# Mutating a minibinder against a putative acetyltransferase

Our target was a putative acetyltransferase from Planctomycetia, or possibly one domain of it.

Target sequence: MDLRSYRYDALLWFCNYVVAAFPSARLRHVFYKKFMKVKMAKGSHICSSVWFDCRSGVSIGDNSVINQRCRLDGRGGLFIGANVSVSPDVSLITADHDMQDPLCSGRNRAVTIHEHVFIGSRAVILPGVTLHRGCVVAAGSVVTRDVEAHTIVAGVPARFIKKRMDELSYTTSGARHFI

Starting binder: DDDEDFDFDDDDEDDEEDAKELVKAAVKFMKKRGVPGAEEMLEEFMERFDSGNPNPFEIFEEFIEEFAERLR

Co-folded model of the target and the binder:
Amino acid sequence: MDLRSYRYDALLWFCNYVVAAFPSARLRHVFYKKFMKVKMAKGSHICSSVWFDCRSGVSIGDNSVINQRCRLDGRGGLFIGANVSVSPDVSLITADHDMQDPLCSGRNRAVTIHEHVFIGSRAVILPGVTLHRGCVVAAGSVVTRDVEAHTIVAGVPARFIKKRMDELSYTTSGARHFI
Amino acid sequence: DDDEDFDFDDDDEDDEEDAKELVKAAVKFMKKRGVPGAEEMLEEFMERFDSGNPNPFEIFEEFIEEFAERLR
């Protein structure tokens, strides 16, 4: 293991085990923006105990909230829009291995989450998925395919449940600074 | 604050204070884990910040490197 790989791993460990436990959201966010290169738009918030898979590739739009114990995997690009609510214990995964490859090669595929999406607790979003504007992922769901705008999906694997009612004019507000 | 058109503020004047705060928070973590030398690292790195140094986040990266070395 060369020195660059060692430093990279040490900084990632420091992020996930030390910084994540800081009670100050401001200090966590300073570290995330500077050393994890997270693009955090106005009013966005990352709660404590959030896990990062790598040191790049994550962007978070205006007012969006990433709750406790979420996994943010930037390896394939993780793009989170404005007014998104990511409930606790959600995994947003952008890399896996190709099980049909004799070498089991790694592969990266972006996850894109458009504005006003709500993702319920303990949901898992798999690589390459787009969550379109205003869709809802119910708690505990495993999303393997794109979710259409203004729809609610649930289950393992997630399937269409119903259309989401009404226009989406709310702001998720970064003022939710519990932690 | 939309009124100002501009989200201040990557105020670079605050970078040194932010980096110092990051070191202090990390040292508290070291102390809680019983890692020897935590106070000595704190004193050393506070001095580096005060010695007319270039980029305070570069000093913090040096801190992380020394932190990692002590874990070997």

All structures and outcomes here are model predictions, so experiments might tell a different story.

## 1. Ala68Tyr

We began on the binder's helix 3 with Ala68Tyr, and predicted affinity increased. Alanine had offered only a backbone hydrogen bond to the target's Tyr6, whereas tyrosine lay against target Tyr6, Ala10 and Trp13. The ring probably covered surface that a methyl group could not reach. Nearby, binder Glu61 gained a salt bridge to target Arg7, and binder Ile64 reached target Ala10. This variant became the incumbent, our best design so far.

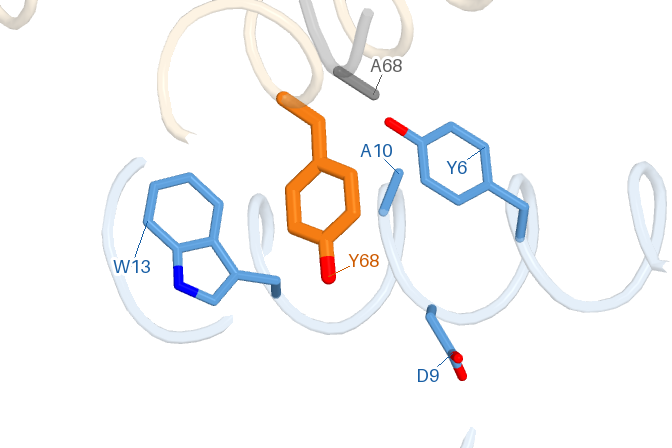
Ala68Tyr, with the old side chain in gray, the new one in orange, and target Tyr6, Asp9, Ala10 and Trp13 in blue. In every panel, a dashed line is a polar contact in that particular model; the description keeps to bonds found in a majority of the models.

## 2. Ile64Val

One helical turn back, Ile64Val scored above the incumbent and was carried forward. Both side chains touched the target's Ala10, Leu11 and Phe14, so the contacts alone did not explain the gain. Valine is one carbon smaller and may have fitted a tight space more comfortably.

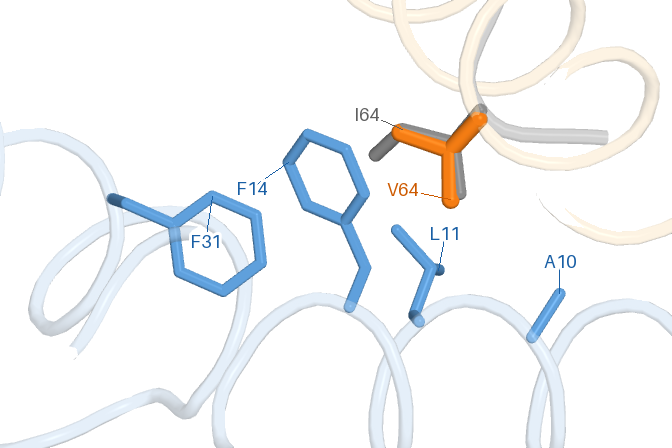
Ile64Val beside target Ala10, Leu11, Phe14 and Phe31.

## 3. Leu22Met/Phe57Thr/Phe67Val

Next came Leu22Met/Phe57Thr/Phe67Val, which was predicted to be advantageous. On helix 1, leucine had rested on target Leu27, while the more flexible methionine met target Phe22 and Phe31. On helix 3, Thr57 kept its predecessor's contacts with target Lys34 and Phe35 and added a hydrogen bond to that lysine. Binder Val67 still touched target Trp13 and Phe14, but no longer Val18.

We could not credit any one mutation, and all three passed into the new incumbent.

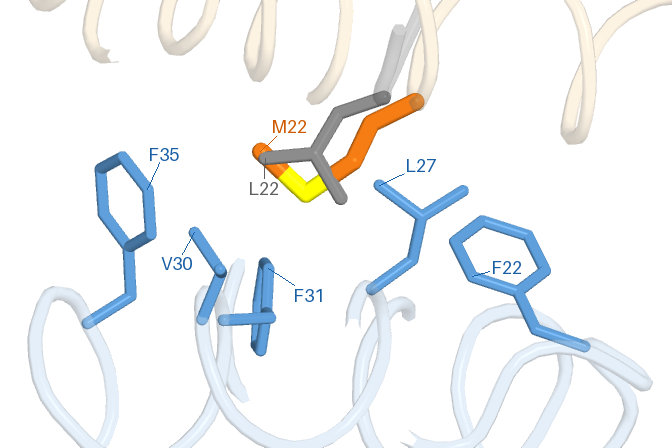
Leu22Met among target Phe22, Leu27, Val30, Phe31 and Phe35.

## 4. Phe60Leu/Glu61Ile/Tyr68Leu

With Phe60Leu/Glu61Ile/Tyr68Leu, predicted affinity decreased sharply, and the incumbent stayed. Binder Phe60 had nestled among target Phe14, Phe31 and Phe35, but leucine reached only Phe35. Binder Ile61 could not form the salt bridge to target Arg7, and binder Leu68 lost target Tyr6 and Asp9. Giving up aromatic surface and a charge pair probably thinned the interface, though the separate costs were unknown.

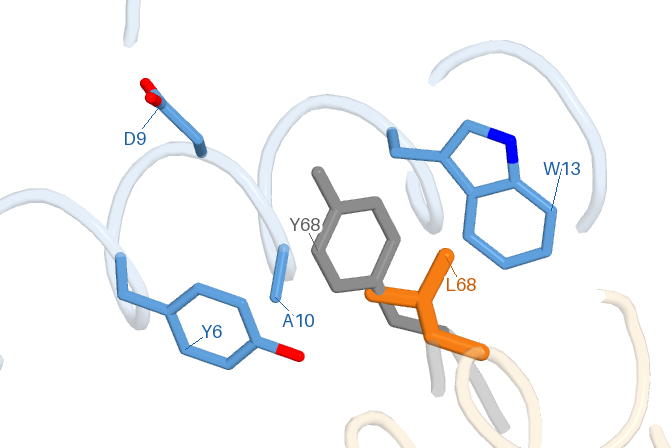
Tyr68Leu with target Tyr6, Asp9, Ala10 and Trp13.

## 5. Ala25Met/Val64Trp/Tyr68Leu

The variant Ala25Met/Val64Trp/Tyr68Leu scored far below the incumbent and was dropped. Binder Met25 extended beyond target Phe22 to Pro23 and Leu27, and binder Trp64 added target Phe31 and Phe35. Meanwhile, binder Leu68 again lost target Tyr6 and Asp9, and binder Glu58 lost its salt bridge to target Arg7.

So touching more residues did not guarantee a better fit. Tryptophan may have crowded the interface, but the other mutations could also have been responsible.

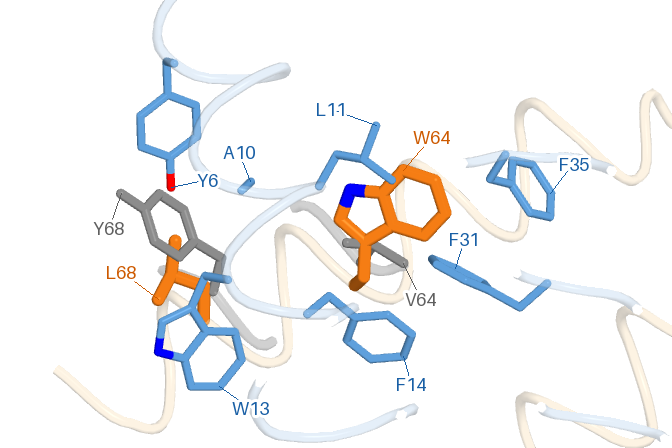
Val64Trp and Tyr68Leu facing target Tyr6, Ala10, Leu11, Trp13, Phe14, Phe31 and Phe35.

## 6. Phe60Tyr

What about adding a single hydroxyl? Phe60Tyr was predicted to be severely damaging and was not kept. The ring still met target Phe14, Phe31 and Phe35, although binder Met22 slipped off target Phe22. So small a change in contacts hardly explained the result. A likely reason was that the hydroxyl entered a snug, nonpolar site with no hydrogen-bonding partner.

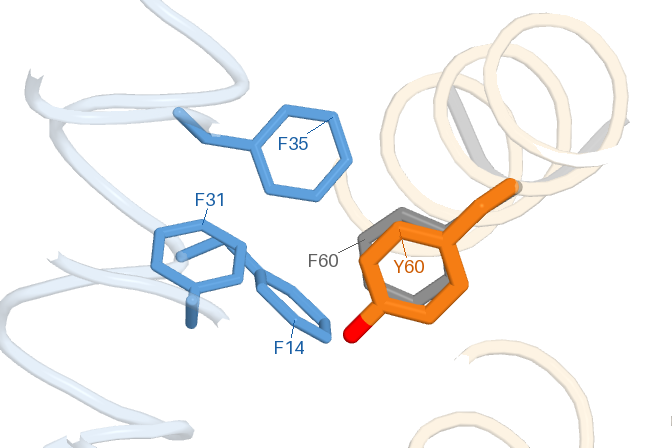
Phe60Tyr among target Phe14, Phe31 and Phe35.

## 7. Ala26Ile

Over on helix 1, Ala26Ile was expected to hurt badly, so alanine stayed. Isoleucine kept the contact with target Phe14 and added target Phe22. On the binder's helix 3, however, Phe63 left target Phe14, Val64 left target Ala10, and Thr57 lost its hydrogen bond to target Lys34. That pattern suggested that extra bulk on one helix had unseated the other.

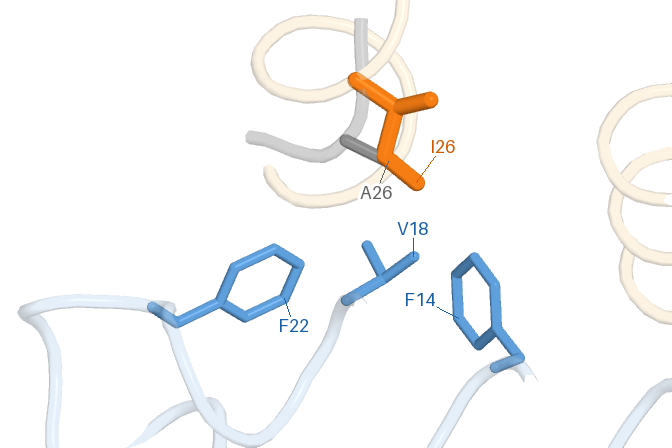
Ala26Ile near target Phe14, Val18 and Phe22.

## 8. Glu58Lys

The charge reversal Glu58Lys was predicted to be tolerated, with no real gain, and the incumbent stood. Glutamate had formed a salt bridge with target Arg7, while lysine found no lasting partner on the target. Perhaps the bridge was dispensable because binder Glu61 and Glu65 also paired with that arginine.

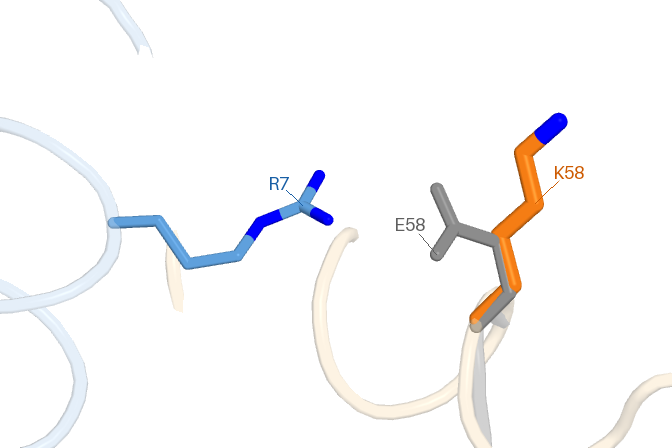
Glu58Lys and target Arg7.

## 9. Ala19Met

Ala19Met left predicted affinity about the same and was not adopted. Neither side chain made a persistent contact with the target. Elsewhere, binder Thr57 lost touch with target Lys34, hydrogen bond included, and binder Phe60 lost target Phe14. That gave us reason to doubt that the Thr57 hydrogen bond mattered much by itself.

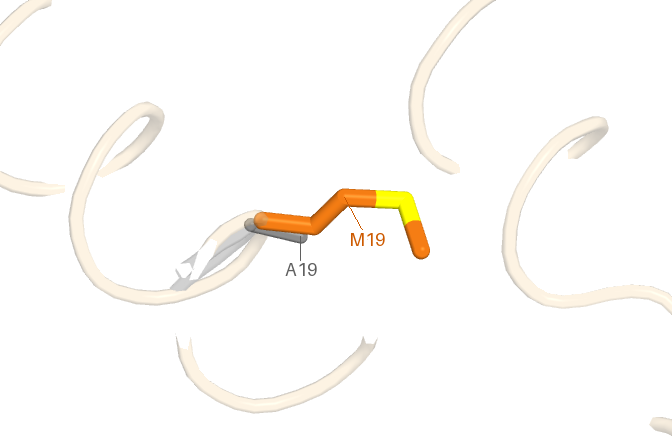
Ala19Met, with no target residue close enough to be drawn.

## 10. Glu69Ala

Near the end of helix 3, Glu69Ala scored about level with the incumbent, which remained. Glutamate had hydrogen-bonded to target Tyr6, and alanine only grazed that residue. Water competes for accessible hydrogen bonds, which may be why this one seemed to be worth so little.

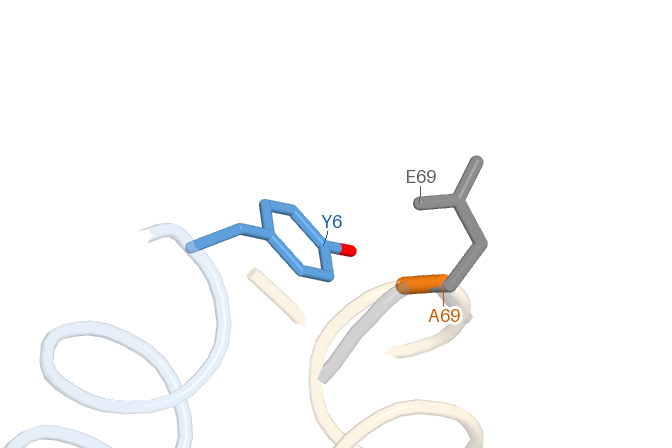
Glu69Ala beside target Tyr6.

## 11. Asp18Glu

Lengthening an acid with Asp18Glu was expected neither to help nor to hurt, and aspartate stayed. The new side chain still touched target Val30 but lost the salt bridge to target Arg26, which binder Glu21 also engaged. Binder Met22 came away from target Phe22 as well. We had seen that same loss with Phe60Tyr, so it now looked an unlikely cause of that variant's large penalty.

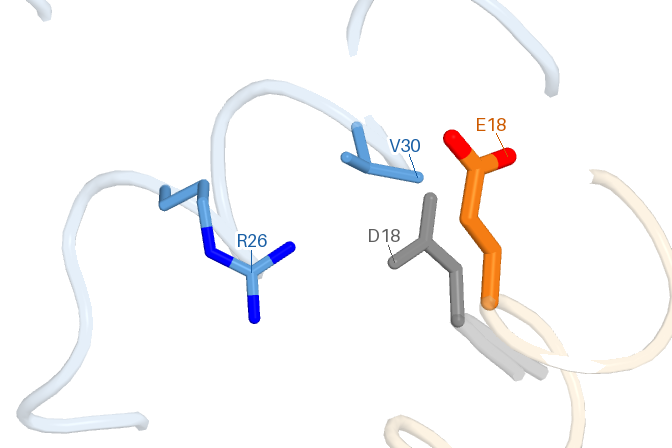
Asp18Glu with target Arg26 and Val30.

## 12. Ala25Arg/Glu65Arg/Glu69Gln

Predicted affinity decreased with Ala25Arg/Glu65Arg/Glu69Gln, and the variant was set aside. Binder Arg25 touched target Pro23 as well as Phe22, while binder Gln69 merely brushed target Tyr6. At binder position 65, a salt bridge to target Arg7 gave way to positive charges side by side, and binder Glu58 lost its bridge too.

Since position 69 had tolerated alanine, repulsion near target Arg7 was a more plausible cause, though a charged residue against target Phe22 might also have contributed.

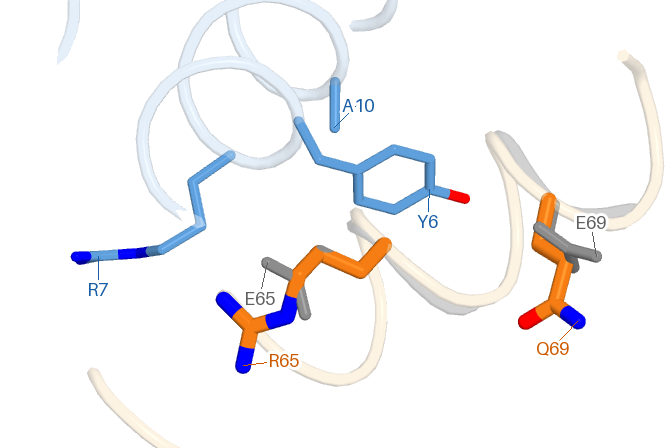
Glu65Arg and Glu69Gln near target Tyr6, Arg7 and Ala10.

## 13. Glu21Tyr/Phe63Leu/Tyr68Phe

The combination Glu21Tyr/Phe63Leu/Tyr68Phe scored below the incumbent and went no further. Binder Tyr21 traded the salt bridge with target Arg26 for contact with target Phe22. Binder Leu63 fell short of target Phe14, which binder Val67 also lost. At position 68, phenylalanine kept all of tyrosine's partners. The contacts thus pointed toward positions 21 and 63, without establishing that the hydroxyl at 68 was dispensable.

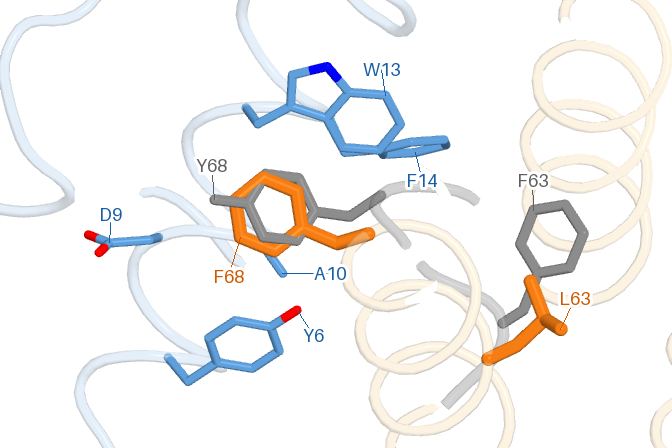
Tyr68Phe and Phe63Leu with target Tyr6, Asp9, Ala10, Trp13 and Phe14.

## 14. Glu21Ile/Phe60Ile/Val64Met

For Glu21Ile/Phe60Ile/Val64Met, predicted affinity decreased steeply, leaving the incumbent in place. Binder Ile21 kept target Leu27 but lost the bridge to target Arg26. Binder Ile60 retained only target Phe35, while binder Met64 left target Ala10 and stretched toward Phe31 and Phe35. Methionine apparently could not make up for the missing ring at 60, although no mutation here was tested alone.

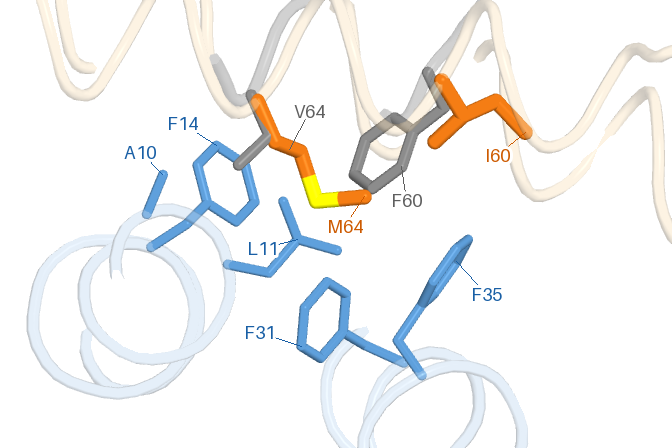
Val64Met and Phe60Ile against target Ala10, Leu11, Phe14, Phe31 and Phe35.

## 15. Leu71Phe

Leu71Phe was predicted to be roughly neutral and was not carried forward. Both side chains leaned on target Trp13, and the ring found no additional partner. Either hydrophobic group seemed adequate at this end of the helix.

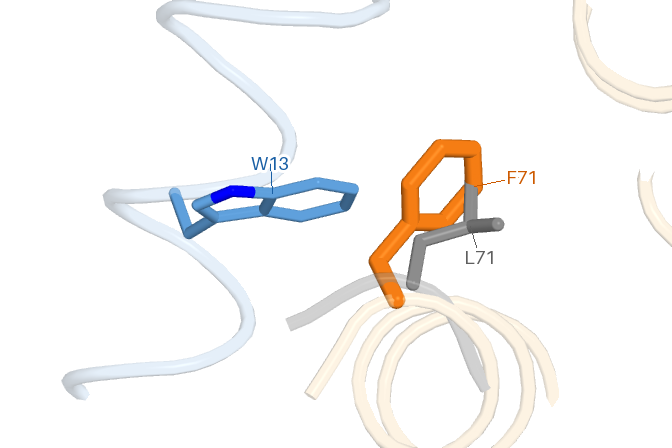
Leu71Phe beside target Trp13.

## 16. Phe29Ile/Thr57Ala/Val64Pro

Phe29Ile/Thr57Ala/Val64Pro was predicted to be highly damaging, and the incumbent held. Before the change, binder Phe29 had touched target Val18 and Ala21, binder Thr57 had met target Lys34 and Phe35, and binder Val64 had sat on target Ala10, Leu11 and Phe14. The variant could not be placed reliably on the target, so we had no new contacts to interpret. Proline lacks a backbone amide hydrogen and may have disrupted helix 3, but its effect was not isolated.

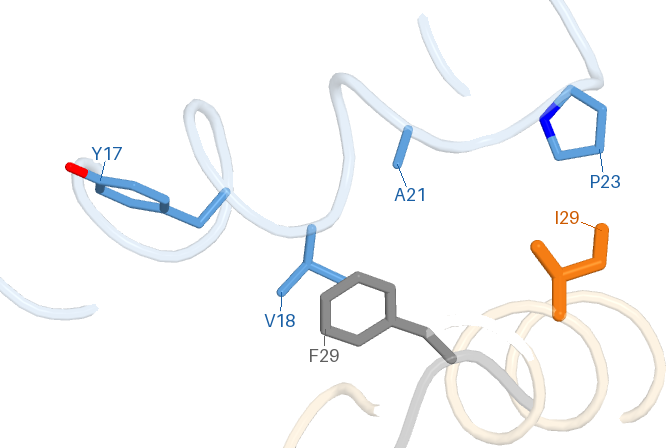
Phe29Ile, with the variant laid onto the incumbent's pose, near target Tyr17, Val18, Ala21 and Pro23.

## The final design and what the predictions favored

The best design overall was variant 3, carrying Leu22Met/Phe57Thr/Ile64Val/Phe67Val/Ala68Tyr. It scored far above the starting binder, and its interface was predicted with confidence.

Final binder: DDDEDFDFDDDDEDDEEDAKEMVKAAVKFMKKRGVPGAEEMLEEFMERFDSGNPNPTEIFEEFVEEVYERLR

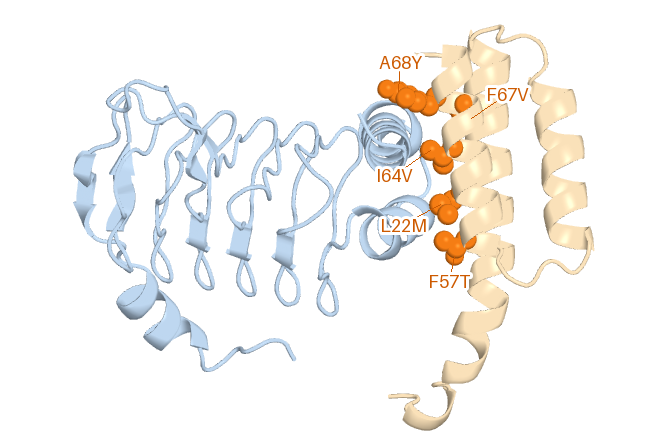
The final complex, with the target in pale blue, the binder in pale orange, and side chains that differ from the start as orange spheres.

So what did this target want? The predictions favored a close hydrophobic fit from binder helices 1 and 3. The clearest preferences were phenylalanine at binder position 60, among target Phe14, Phe31 and Phe35, and tyrosine at 68, across target Tyr6, Ala10 and Trp13. Small side chains were favored at binder positions 26 and 64, where alanine and valine each beat isoleucine. Binder Met22, Thr57 and Val67 were supported only as a group, while Phe29, Phe63 and either leucine or phenylalanine at 71 extended the binder's nonpolar face.

Around that core, the favored design placed acids opposite target Arg7 and Arg26. The salt bridges from binder positions 18 and 58 appeared individually dispensable, whereas the acids at 21, 61 and 65 were replaced only in combinations, all of which scored lower. The predictions argued most directly against a hydroxyl on the ring at 60 and branched bulk at 26. More tentatively, they disfavored aliphatic replacements for the rings at 60 and 68, a large residue or proline at 64, and a positive charge at 65, next to the target's Arg7.